# A nanobody against a NifU family FeS assembly protein

The target is a NifU family SUF system FeS assembly protein from unclassified Candidatus Arthromitus, possibly one domain of it: MDLDELYKDTILYYGKNTENKREVEPYDFKKRGVNHSCGDEITISMRVCDGIIDDIAFIGEGCMISMASTSIMIDLVKGKKVEEAKRIIDIFIRMIKREVTEDEINELGDGIVFQNMQNMPARVKCATLAWHTLNEIIQD

The starting binder is a nanobody: QVQLQESGGGLVQAGGSLRLSCAASGSSFKLNWIGWYRQAPGKQREFVAISAIRIAIEAGSVKGRFTISRDNAKNTVYLQMNSLEPEDTAVYYCNVLGYLGNYWGQGTQVTVSA

The site is mostly helical, combining the target's nonpolar Leu6, Tyr7, Ile112 and Val113 with acidic residues such as Asp75, Glu102 and Asp110. All structures and binding effects here are model predictions, and experiments might show something different. Numbering is sequential along each chain, with no antibody scheme. Each mutant is compared with the reference, the best design up to that point.

## The CDR1 edge and the CDR2 loop

S27T lowers predicted affinity. The binder's Ser27 hydrogen-bonds to the target's Asp103. Threonine keeps a hydroxyl and adds a methyl, but the mutant cannot be placed reliably on the target, so the cause is uncertain.

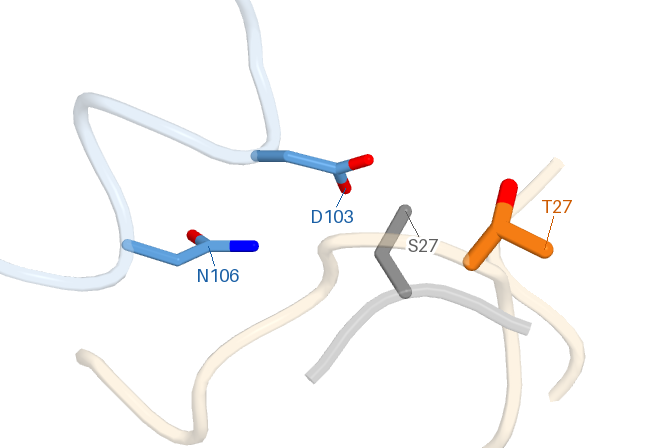
S27T overlaid on the earlier pose near the target's Asp103 and Asn106, with the old side chain gray, the new one orange and target residues blue. Only one of the repeated predictions is pictured each time, with dashes for its possible hydrogen bonds; some don't hold up in repeat predictions, and the text doesn't count them.

A52S leaves predicted affinity about level, and the reference stands. The binder's Ala52 only grazes the target's Asp110, whereas serine hydrogen-bonds to it. However, neighboring Ile53 loses its contacts with the target's Gly109 and Asp110, including a backbone hydrogen bond, which may cancel the gain.

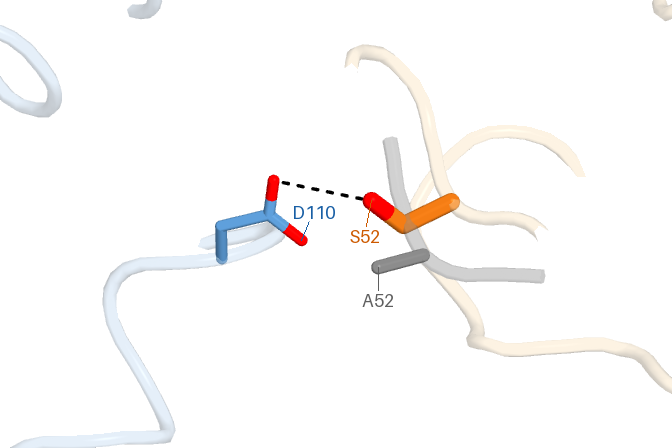
A52S beside the target's Asp110.

With I53V, the modelled interaction gets much stronger, and this mutant becomes the reference. Both side chains lie against the target's Gly109 and Asp110, and the backbone hydrogen bond to Asp110 persists. Valine, one carbon smaller, may fit more easily, but the unchanged contacts do not explain the gain.

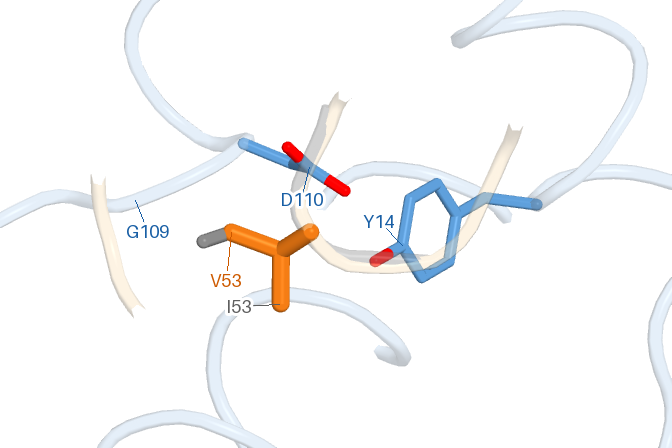
I53V with the target's Tyr14, Gly109 and Asp110.

## Around the target's Asp110

W33F has a large negative predicted effect. The binder's Trp33, in CDR1, covers the target's Leu6, Tyr7, Thr10, Ile112 and Val113, and both touches and hydrogen-bonds to Asp110. Phenylalanine is smaller and has no ring NH. It loses Thr10 and Asp110, suggesting that an aromatic ring alone is insufficient.

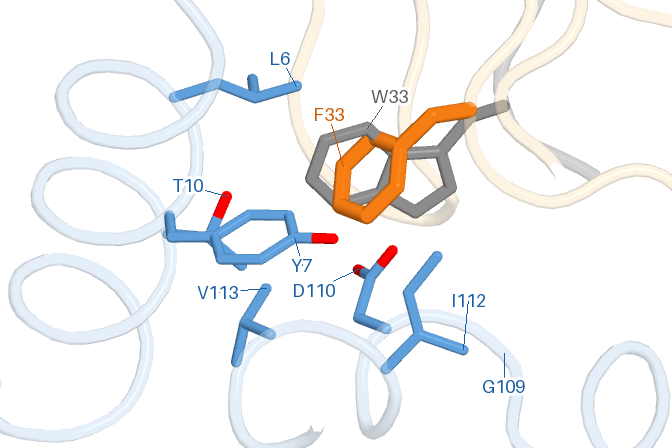
W33F among the target's Leu6, Tyr7, Thr10, Asp110, Ile112 and Val113.

A52S, now alongside Val53, scores far below the reference. Serine again hydrogen-bonds to the target's Asp110, and the binder's Lys30 gains a salt bridge to Glu107. But the binder's Val53 loses the target's Gly109, while its Phe47 and Ile57 lose Leu6. In both backgrounds, the added bond seems to come at the expense of neighboring packing.

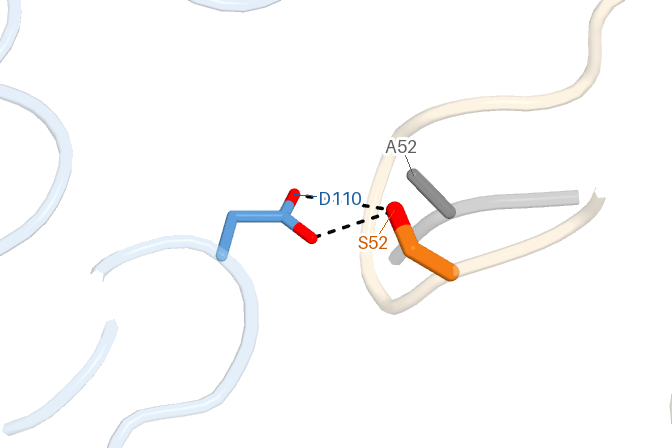
A52S next to the target's Asp110.

W33H weakens the modelled interaction. Histidine preserves the hydrogen bond to the target's Asp110, but of tryptophan's other partners it retains only Ile112. The drop is smaller than with phenylalanine, suggesting that the bond matters but cannot make up for the broad ring.

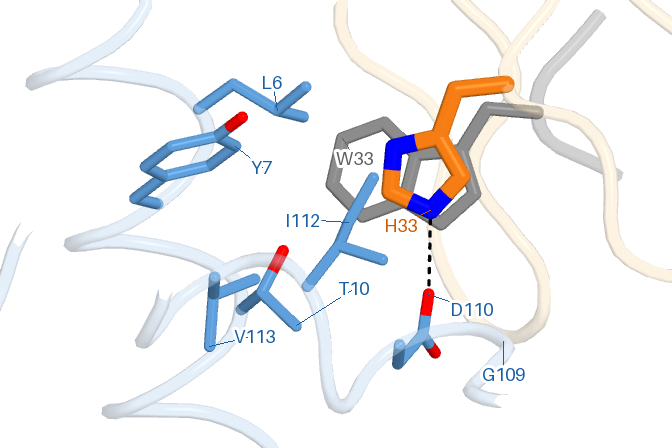
W33H with the target's Leu6, Tyr7, Asp110, Ile112 and Val113.

## Across the three loops

Together, A52G, V53Y and Y99F lower predicted affinity. Gly52, like alanine, only brushes the target's Asp110. Tyr53 keeps the backbone bond to Asp110 but trades its Gly109 and Asp110 packing for Asp75. In CDR3, Phe99 reaches the target's Arg98, Val100, Ile105 and Gln115, where tyrosine only skimmed Glu102 in this reference. The binder's Trp33 also loses the target's Leu6. No single replacement can be blamed.

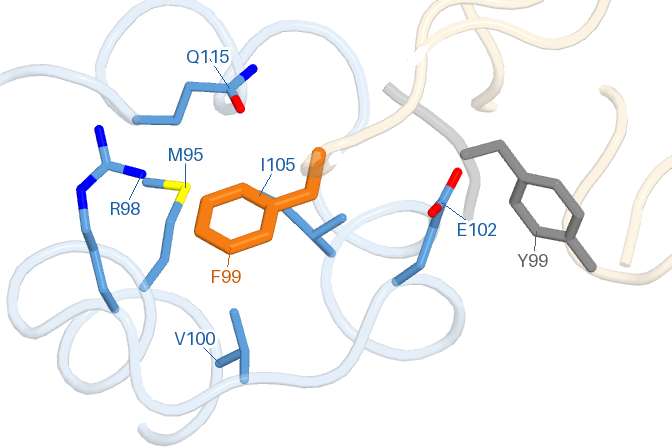
Y99F, with the old binder overlaid on the new pose, near the target's Arg98, Val100, Ile105 and Gln115.

N32R scores far above the reference and takes its place. In CDR1, Asn32 hardly reaches the target's Asn106, while the longer arginine rests against it. The binder's Tyr103 also gains contact with the target's Glu102. Positive charge may suit this acidic neighborhood, although the new contacts include no salt bridge.

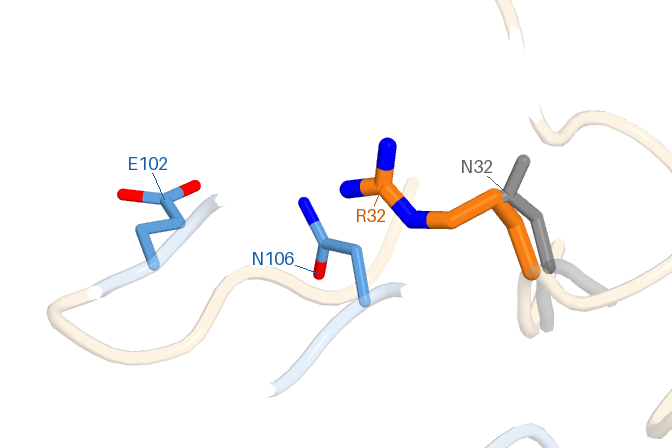
N32R with the target's Glu102 and Asn106.

The combination of L31Q, R32Y and A52L makes the modelled interaction much weaker. Gln31 keeps leucine's contacts with the target's Glu107 and Gly109, but Tyr32 has little of arginine's contact with Asn106. Leu52 reaches the target's Leu6 and Thr10, while the binder's Trp33 loses Thr10 and its Phe47 and Ile50 lose Leu6. Crowding by Leu52 and the loss of arginine are both plausible causes, which this mutant cannot separate.

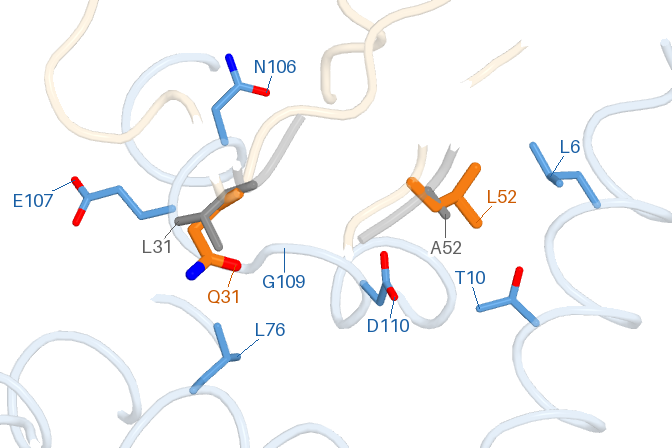
L31Q and A52L with the target's Leu6, Thr10, Glu107, Gly109 and Asp110.

W33F, with Arg32 now present, gives much lower predicted affinity. Phenylalanine touches the target's Leu6, Asp110, Ile112 and Val113, but loses Tyr7, Thr10 and the hydrogen bond. A new salt bridge from the binder's Arg32 to the target's Glu102 apparently cannot compensate.

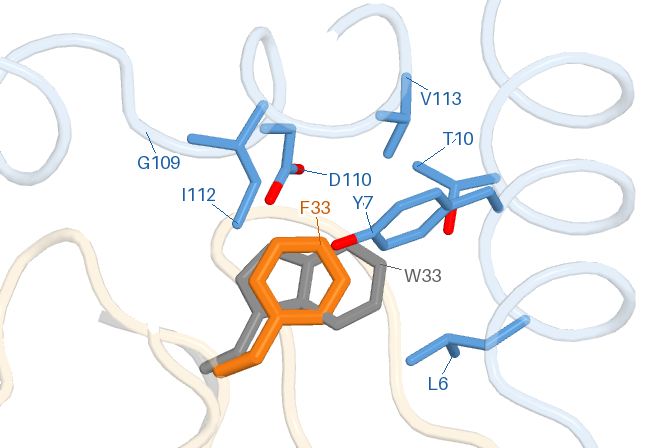
W33F beside the target's Leu6, Tyr7, Thr10 and Asp110.

## The acidic patches and the helical face

The predicted effect of Y103P is negative. The binder's Tyr103, in CDR3, lies against the target's Glu102 and hydrogen-bonds to it. Proline has neither the reach nor a hydrogen-bond donor and makes no lasting target contact, which probably explains the drop.

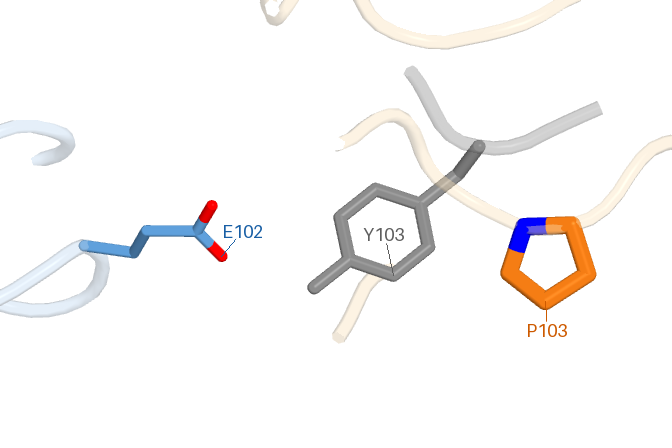
Y103P near the target's Glu102.

V53R scores far below the reference. Arginine leaves valine's place against the target's Gly109 and Asp110 to contact Asp75 and hydrogen-bond to its backbone. Its own backbone bond to Asp110 survives, but the binder's Arg54 loses the equivalent bond, and Trp33 loses the target's Leu6. A long side chain here seems to disturb its neighbors, even with a charge suited to the nearby acids.

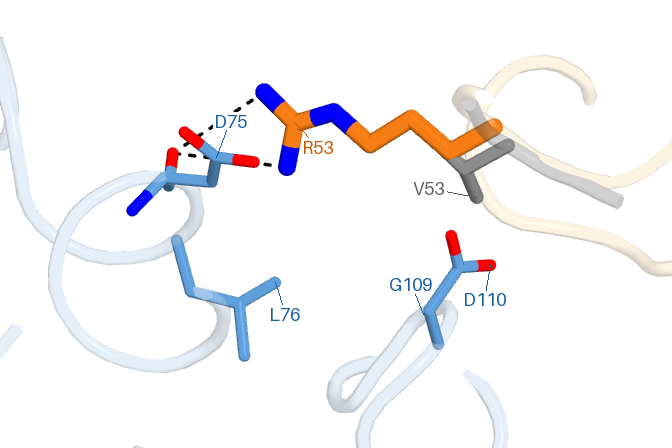
V53R with the target's Asp75, Gly109 and Asp110.

With W33P, predicted affinity is much lower. Proline retains only the target's Leu6 and Ile112, cannot donate a hydrogen bond to Asp110, and may distort the loop. The binder's Arg32 gains a salt bridge to the target's Glu102 but loses Asn106.

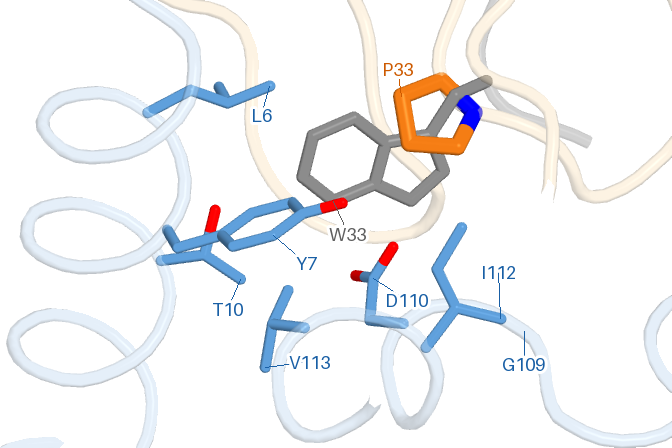
W33P among the target's Leu6, Tyr7, Asp110, Ile112 and Val113.

## CDR2 along the target's first helix

I55L, I57F and E58Y together have a positive predicted effect, and all three enter the reference. Leu55 keeps isoleucine's contacts with the target's Thr10 and Tyr13. Phe57 keeps Leu6 and exchanges Met1 for Asp9, while the binder's Phe47 and Ile50 lose Leu6. Neither Glu58 nor Tyr58 touches the target consistently. Better fit along the helix, or less negative charge near an acidic target, could contribute, but the credit belongs to the set.

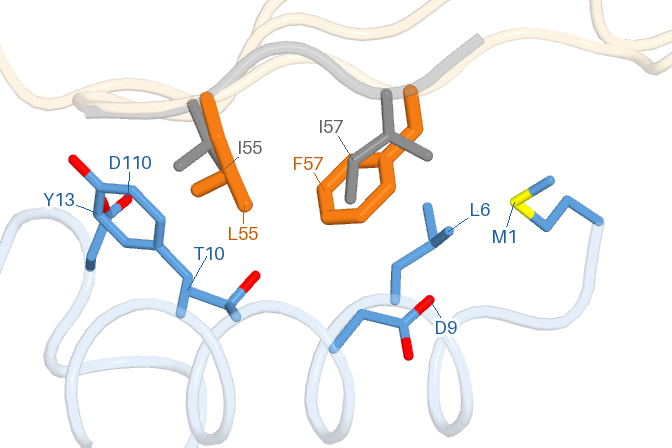
I57F and I55L with the target's Met1, Leu6, Asp9, Thr10 and Tyr13.

F57M scores about the same as the reference, which keeps phenylalanine. Methionine holds the target's Leu6 but loses Asp9, while the binder's Phe47 and Ile50 regain Leu6. These changes may balance, suggesting that an aromatic ring is optional here.

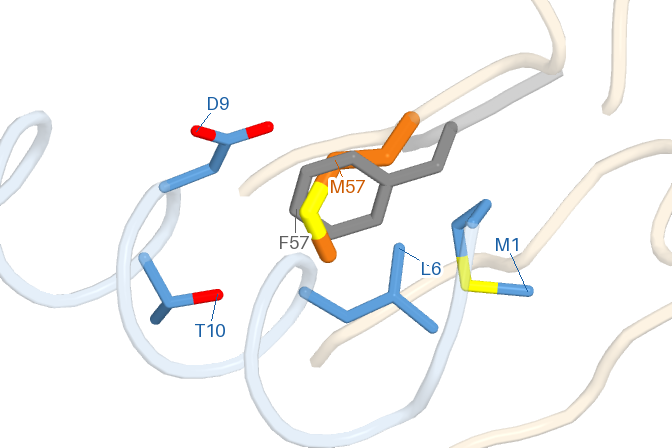
F57M with the target's Leu6 and Asp9.

## The complete interface

The best design carries N32R, I53V, I55L, I57F and E58Y: QVQLQESGGGLVQAGGSLRLSCAASGSSFKLRWIGWYRQAPGKQREFVAISAVRLAFYAGSVKGRFTISRDNAKNTVYLQMNSLEPEDTAVYYCNVLGYLGNYWGQGTQVTVSA

Its predicted affinity is much higher than that of the start, and its interface is modelled with confidence.

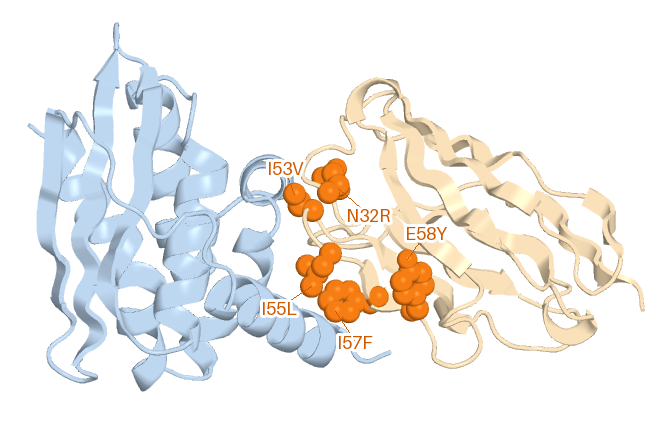
The final complex, with the target pale blue, the binder pale orange and side chains that differ from the start as orange spheres.

The predictions favor tryptophan at binder position 33, combining broad nonpolar contact with a hydrogen bond to the target's Asp110. They also favor compact valine at 53 against Gly109 and Asp110, arginine at 32 against Asn106, and tyrosine at 103 bonded to Glu102. Along the target's first helix, they support leucine at 55 and phenylalanine or methionine at 57, both tested with Tyr58 present. The binder's Arg54 forms salt bridges to the target's Glu19 and Asp75, though it is never varied.

The predictions disfavor smaller rings at 33, arginine at 53, proline at 103 and, less certainly, threonine at 27. Nothing tried at 52 improves on alanine. On this target, an added hydrogen bond or salt bridge brings no predicted benefit when the surrounding packing is lost.